Designing a minibinder against a RelE family toxin

The target is the RelE family toxin component of a toxin-antitoxin system from Bacteroidota.

Target sequence: MKVKWAHKAKIDYVDTLSYWKDRNGSTLYPQKIDTAVLKLEKEIAANPYFLAKYNNNLNLYRRSLMRGKYYLYYHIDEYNGVITIARFRSARQIPL

Starting binder sequence: MDEVERLLVTMLKRFIEDGYYDPSEASPRFYSLARDYARKQGMSDEEFAAFLEELVEIAREEQ

Predicted complex (target, then binder):
């Protein structure tokens, strides 16, 4: 299926990578996050329900990456063949 | 490519949709990081504008 990112999720992602670049003074951890996100994005595109948890209040699927440090939240539109990444969040943030 | 430039390209790829990039939708944190990098490289404002356009083109090509 095709994967798209909602505007809020794009901001979540860039803010997270920028935060760690500024905090660490290095691109190493941001690059590690990016590698993990790209891998998970491909997995979701190929098998959108696999290992996903569904949040009934948000009507979103959720998968974790980096040993549970981050979550991708997404919507599946099977009719149009589109997956939309709605949020990218640290597991230490207050739950949605 | 420099590691910071690679990170900037990575971020830009999230804002390109169907080959289209709208700079008004970009994150303020992205611009702050890019401007800090450009300042450390000694870029003028004109060089910074050209630098950003080049990064966008790289990001588009890697889609």
């Amino acid at each position: 299926m095709k994967v798209k990112w909602a505007h809020k999720a794009k901001i979540d992602y860039v803010d997270t990578l920028s935060y760690w670049k500024d905090r660490n003074g290095s691109t190493l951890y941001p690059q590690k996050i990016d590698t993990a996100v790209l891998k998970l994005e491909k997995e979701i595109a190929a098998n959108p329900y696999f290992l996903a948890k569904y949040n009934n209040n948000l009507n979103l699927y959720r998968r974790s990456l980096m040993r549970g440090k981050y979550y991708l939240y997404y919507h599946i539109d099977e009719y149009n063949g589109v997956i939309t990444i709605a949020r990218f969040r640290s597991a230490r943030q207050i739950p949605l | 490519m420099d590691e910071v430039e690679r990170l900037l390209v990575t971020m830009l790829k999230r804002f390109i949709e169907d080959g289209y990039y709208d700079p008004s939708e970009a994150s303020p944190r992205f611009y702050s990081l890019a401007r800090d990098y450009a300042r450390k490289q000694g870029m003028s404002d004109e060089e910074f504008a050209a630098f950003l356009e080049e990064l966008v083109e790289i990001a588009r090509e890697e889609q």

Every structure and outcome here is a computational prediction, and none has been tested by experiment.

1. Q: What does L33T, in the binder's second helix, do to the starting design? A: It is predicted to be advantageous, and the result becomes the working design. Leu33 rests against target Lys21, whereas Thr33 hydrogen bonds to target Asp22, so a small hydroxyl side chain may suit this polar patch. Elsewhere, binder Phe30 meets target Val14 and binder Arg14 gains a backbone hydrogen bond with target Lys10. Binder Met11 leaves target Ser18, and binder Glu17 loses its salt bridge to target Lys10.

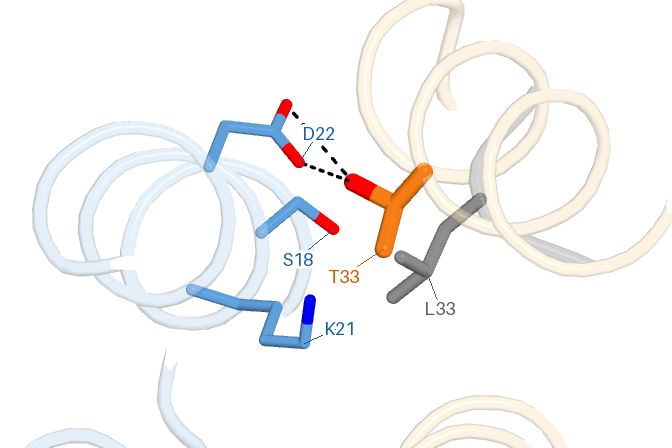
L33T, with the old side chain in gray, the new one in orange, and target Ser18, Lys21 and Asp22 in blue. In every panel, a dashed line is a polar contact in that particular model; some don't hold up in repeat predictions, and the text doesn't count them.

2. Q: How does E25H, in the binder's loop, compare with the working design? A: The substitution is predicted to be damaging and is dropped. Either side chain lies against target His7, so the contacts do not explain the difference.

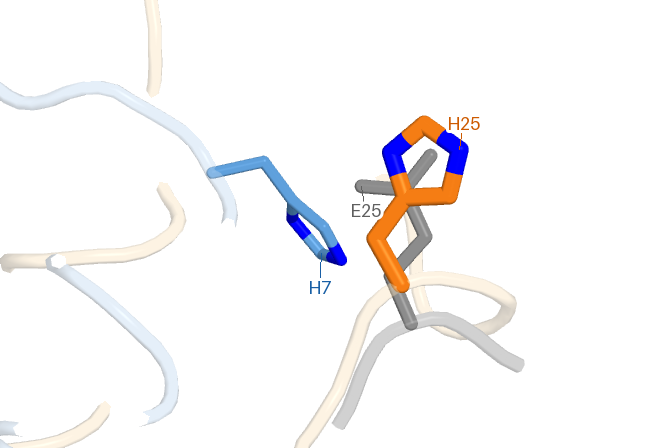
E25H beside target His7.

3. Q: What follows from another loop substitution, E17L? A: This is predicted to be severely damaging, so Glu17 stays. The glutamate only grazes target Trp5 and Lys10, yet with leucine the binder cannot be placed reliably. A negative charge near that lysine may help even without a steady salt bridge, though such light contact leaves the cause uncertain.

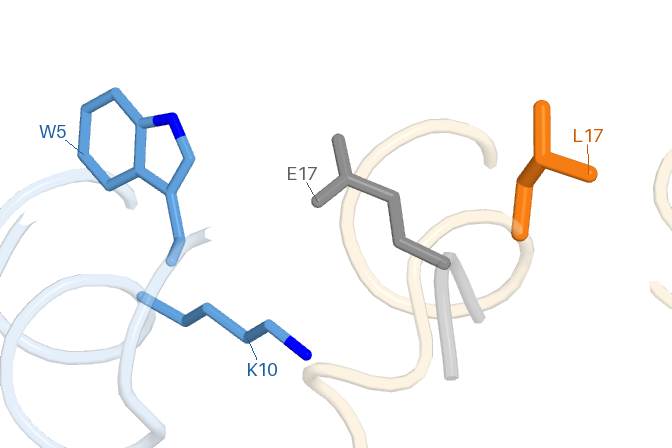
E17L laid onto the earlier design's pose, near target Trp5 and Lys10.

4. Q: How does the design fare with F30H in the second helix? A: Histidine is predicted to be highly damaging and is not kept. Binder Phe30 leans on target Val14, while the variant has no dependable position on the target. The more polar ring may be a poor replacement in hydrophobic packing, either at the interface or within the binder.

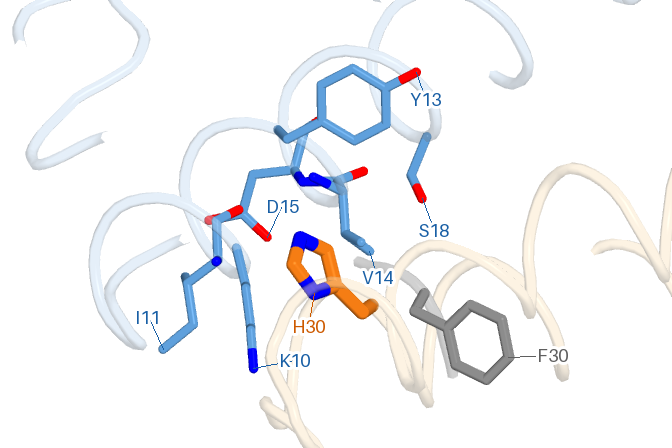
F30H superimposed on the earlier design's pose, with target Lys10, Ile11, Tyr13, Val14, Asp15 and Ser18.

5. Q: R29G removes a side chain from the second helix; what is the effect? A: Its removal is predicted to be advantageous, and Gly29 joins the working design. Arg29 lies against target Asp15 and Tyr19, whereas glycine hydrogen bonds through its backbone to target Asp15 and Ser18, plausibly because the helix can come closer. Binder Met11 regains target Ser18, and binder Thr33 shifts its hydrogen bond from target Asp22 to that serine. The contact of binder Phe30 with target Val14 disappears, as does binder Arg14's backbone hydrogen bond with target Lys10.

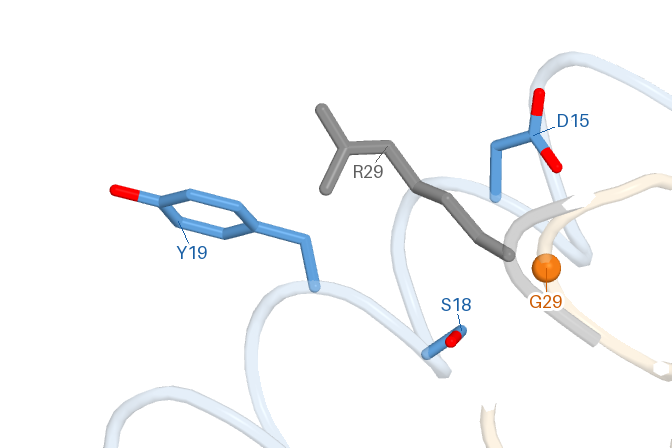
R29G with target Asp15, Ser18 and Tyr19.

6. Q: What happens with F15N in the first helix? A: The prediction is that it is damaging, and Phe15 remains. The phenyl ring covers target His7, Lys10, Ile11 and Val14, but asparagine only brushes the lysine. A short polar amide probably cannot replace the ring's contact with this largely nonpolar surface.

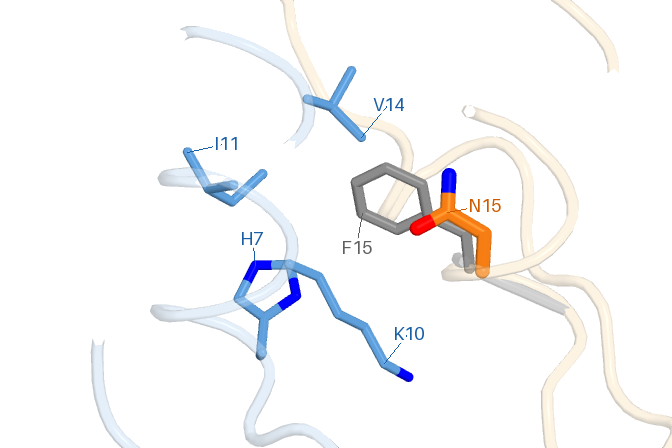
F15N among target His7, Lys10, Ile11 and Val14.

7. Q: How does S32K, in the second helix, affect the design? A: Lysine is predicted to be advantageous and is carried forward. Ser32 scarcely reaches target Ser18, while the longer, positive Lys32 forms a salt bridge with target Asp22. Binder Asp36 now also sits near that aspartate, but the new pairing appears to outweigh any repulsion between the acids.

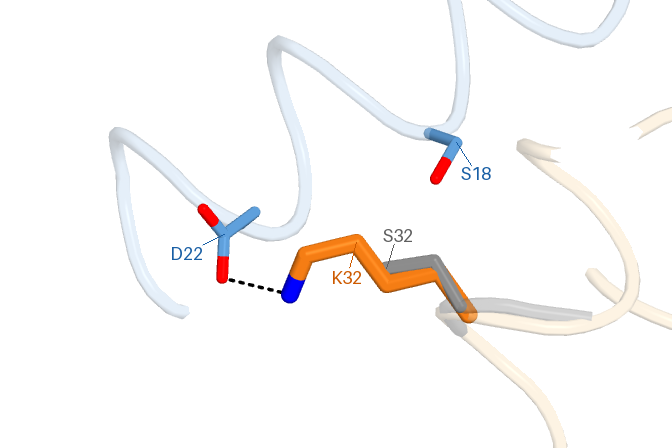
S32K with target Ser18 and Asp22.

8. Q: R14E reverses a charge on the first helix; what results? A: The reversal is predicted to be severely damaging, and the binder keeps Arg14. The arginine lies along target Trp5, Lys10 and Tyr13 and forms a salt bridge with target Glu41. With glutamate, no reliable arrangement of the complex emerges. A likely reason is that it brings a negative charge toward target Glu41 and Asp34 while offering the aromatic rings less nonpolar surface.

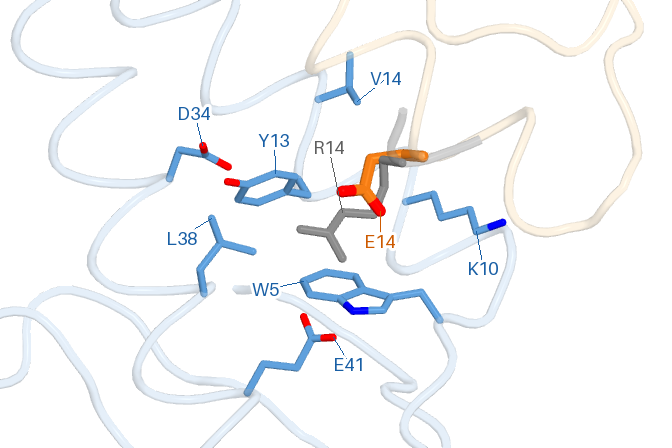
R14E amid target residues including Trp5, Tyr13, Asp34 and Glu41.

9. Q: What does F15M do in the first helix? A: Methionine is predicted to be tolerated, with no clear change, so Phe15 is retained. Of the ring's contacts with target Lys10, Ile11 and Val14, methionine keeps only the valine. Set beside asparagine, this suggests that hydrophobic bulk matters more here than aromaticity.

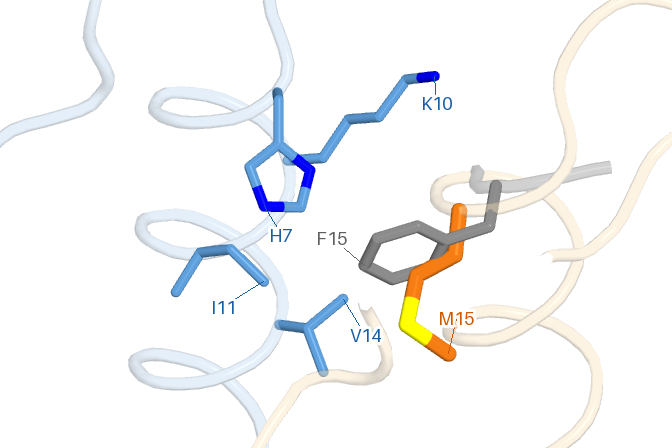
F15M with target His7, Lys10, Ile11 and Val14.

10. Q: What is the outcome of K32L in the second helix? A: It is predicted to be strongly damaging, and Lys32 stays. The salt bridge to target Asp22 is gone, and Leu32 instead meets target Lys10 and Val14, well along the target helix. Binder Glu3, Leu7 and Thr10 lose their packing with target Thr27, Leu17 and Asp34, respectively. Trading the charge for a hydrophobic group seems to draw the binder into a different placement.

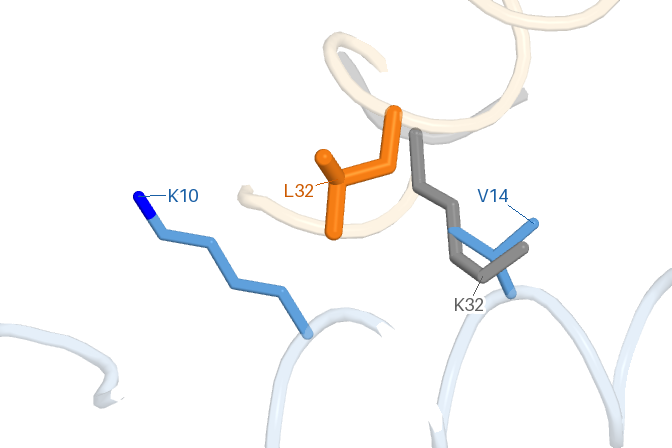
K32L, with the old binder laid onto the new pose beside target Lys10 and Val14.

11. Q: How does the design respond to R14L in the first helix? A: The exchange is predicted to be tolerated, and with nothing clearly gained, Arg14 remains. Leucine gives up the salt bridge to target Glu41 but still contacts target Trp5, Lys10 and Tyr13, adding a backbone hydrogen bond with the lysine. The salt bridge thus looks dispensable when the packing survives, and its loss alone is unlikely to explain the glutamate result.

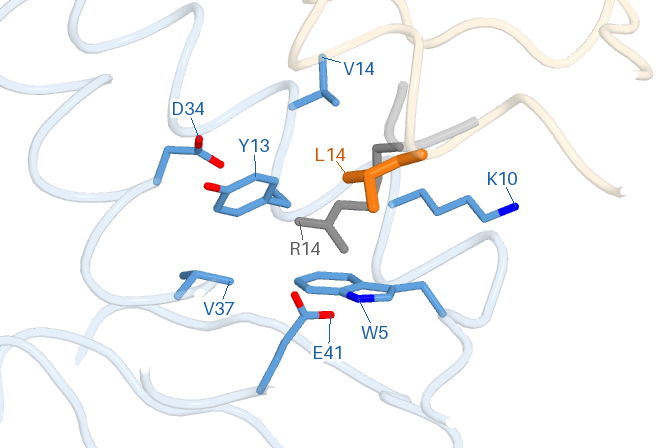
R14L amid target residues including Trp5, Lys10, Tyr13 and Glu41.

12. Q: L7I swaps one isomer for another in the first helix; how does it fare? A: The swap is predicted to be highly damaging and is discarded. Leu7 nestles among target Leu17, Lys21, Thr27 and Pro30. Isoleucine keeps target Thr27 and Pro30 and adds Gln31, but loses Leu17 and Lys21. Branching nearer the backbone probably stops it from filling the same space, despite its similar hydrophobicity.

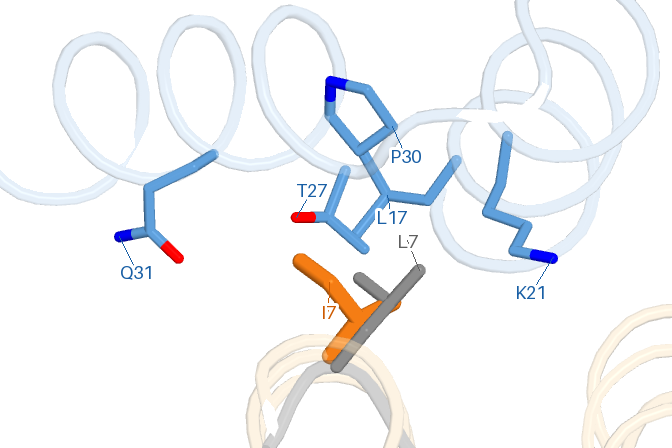
L7I with target Leu17, Lys21, Thr27, Pro30 and Gln31.

13. Q: What comes of T10Q in the first helix? A: Glutamine is predicted to be damaging, so the binder keeps Thr10. Threonine sits against target Asp34, and glutamine hydrogen bonds to it, but binder Val4 loses target Lys21 and binder Arg14 loses target Lys10. Accommodating the longer side chain may cost more in packing than the hydrogen bond returns.

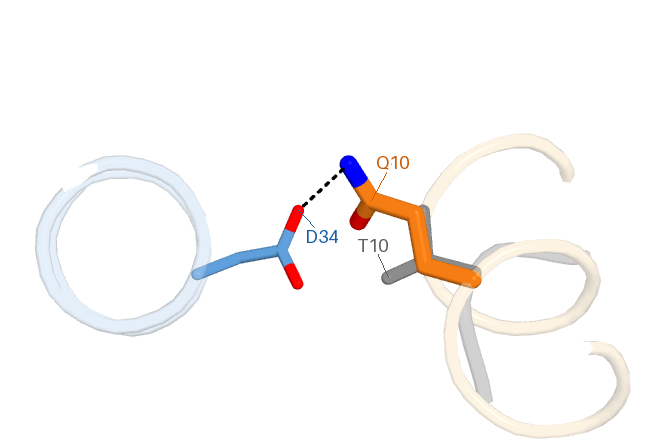
T10Q beside target Asp34.

14. Q: What does E3P do near the start of the first helix? A: It is predicted to be tolerated, making little difference, and is not adopted. Glu3 both touches and hydrogen bonds to target Thr27, while proline only touches it. The bond may contribute little, and a helix's first turn generally accepts proline well.

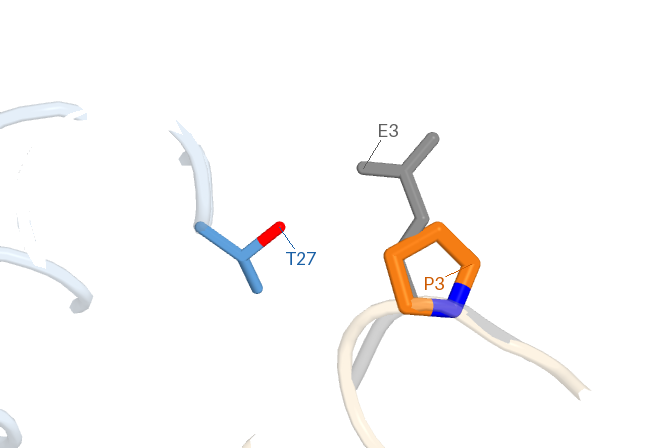
E3P beside target Thr27.

15. Q: How does G29N, in the second helix, compare with the working design? A: This substitution is predicted to be severely damaging, leaving Gly29 in place. Asparagine hydrogen bonds to target Asp15, but glycine's backbone bonds to target Asp15 and Ser18 are lost. So are binder Lys32's salt bridge to target Asp22 and binder Thr33's hydrogen bond to target Ser18, and binder Asp36 also moves away from target Asp22. Since glycine outperforms arginine too, a side chain here may obstruct the helix's close approach.

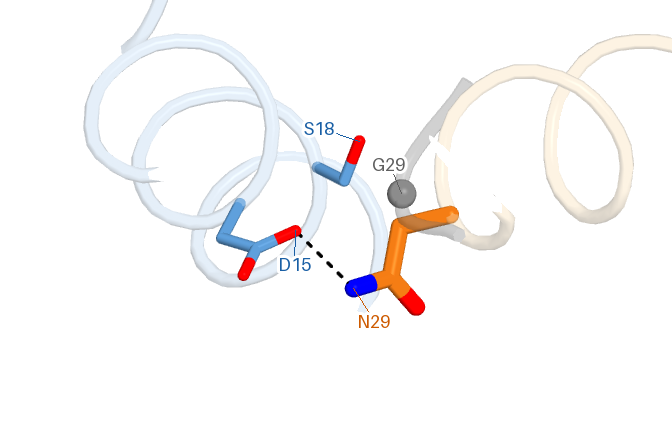
G29N with target Asp15 and Ser18.

16. Q: What is the effect of F15D in the first helix? A: Aspartate is predicted to be damaging and is set aside. Where Phe15 covers target Lys10, Ile11 and Val14, aspartate merely skims the lysine and valine, and binder Arg14 also loses its contact with that lysine. As with asparagine, a short polar group seems unable to supply the nonpolar surface that phenylalanine or methionine provides.

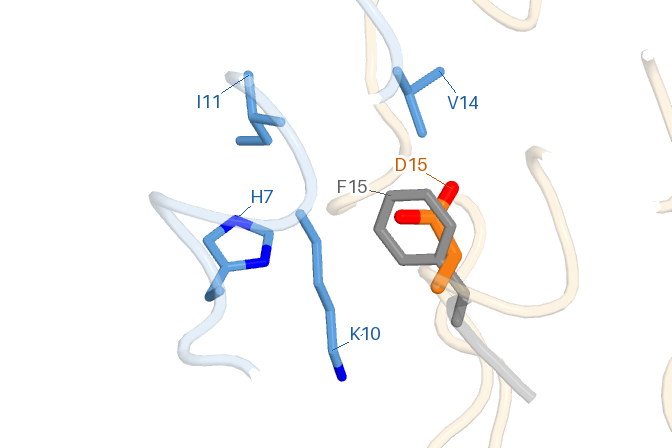
F15D among target His7, Lys10, Ile11 and Val14.

17. Q: What happens with A26L in the loop? A: The substitution is predicted to be advantageous and enters the working design. Ala26 has no consistent contact with the target, and leucine only brushes target Ile11. Meanwhile, binder Arg14 trades its packing against target Lys10 for target Val14. Leucine might help settle the loop, but these small contact changes do not clearly explain the gain.

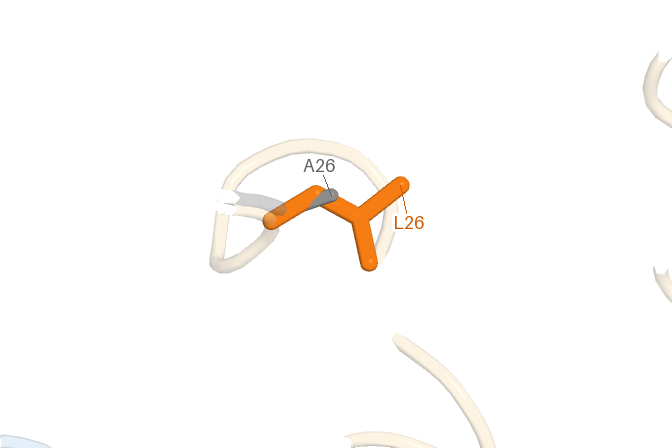
A26L, with no target residue close enough to be drawn.

18. Q: How does E3P fare with Leu26 present? A: Again it is predicted to be tolerated, with essentially no change, and Glu3 stays. Proline preserves the contact with target Thr27 while losing the hydrogen bond, which supports the inference that this bond is optional.

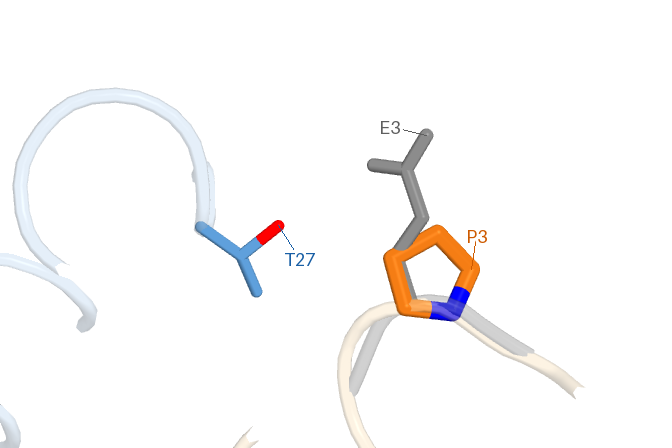
E3P next to target Thr27.

The best design overall combines L33T, R29G, S32K and A26L. It is predicted to be far better than the starting design, and its interface is modelled with confidence.

Final binder sequence: MDEVERLLVTMLKRFIEDGYYDPSELSPGFYKTARDYARKQGMSDEEFAAFLEELVEIAREEQ

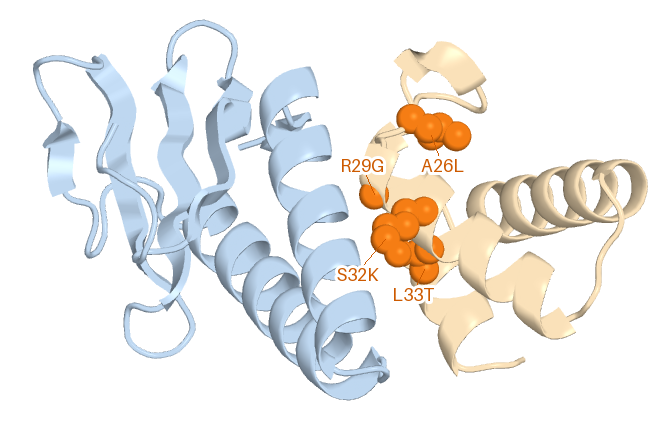
The whole final complex, with the target in pale blue, the binder in pale orange and the side chains that differ from the start as orange spheres.

Against this target, the predictions favor well-fitted packing from the binder's first helix. Position 7 prefers leucine to isoleucine against target Leu17, Lys21, Thr27 and Pro30, and position 10 prefers compact threonine to glutamine beside target Asp34. Position 14 accepts arginine or leucine against target Trp5 and Tyr13, but not glutamate. Position 15 calls for a sizeable hydrophobic group on target Val14, such as phenylalanine or methionine, over asparagine or aspartate. Position 3 is more forgiving, taking glutamate or proline.

From the second helix, they favor a close, polar fit: binder Gly29 with its backbone against target Asp15 and Ser18, binder Lys32 paired with target Asp22, and binder Thr33 hydrogen bonded to target Ser18. Bulk at position 29 and leucine at position 32 are best avoided. The predictions also favor binder Glu17, Glu25, Leu26 and Phe30 over the alternatives tried, for reasons the contacts leave unclear, so a residue with little target contact should not be assumed free to change.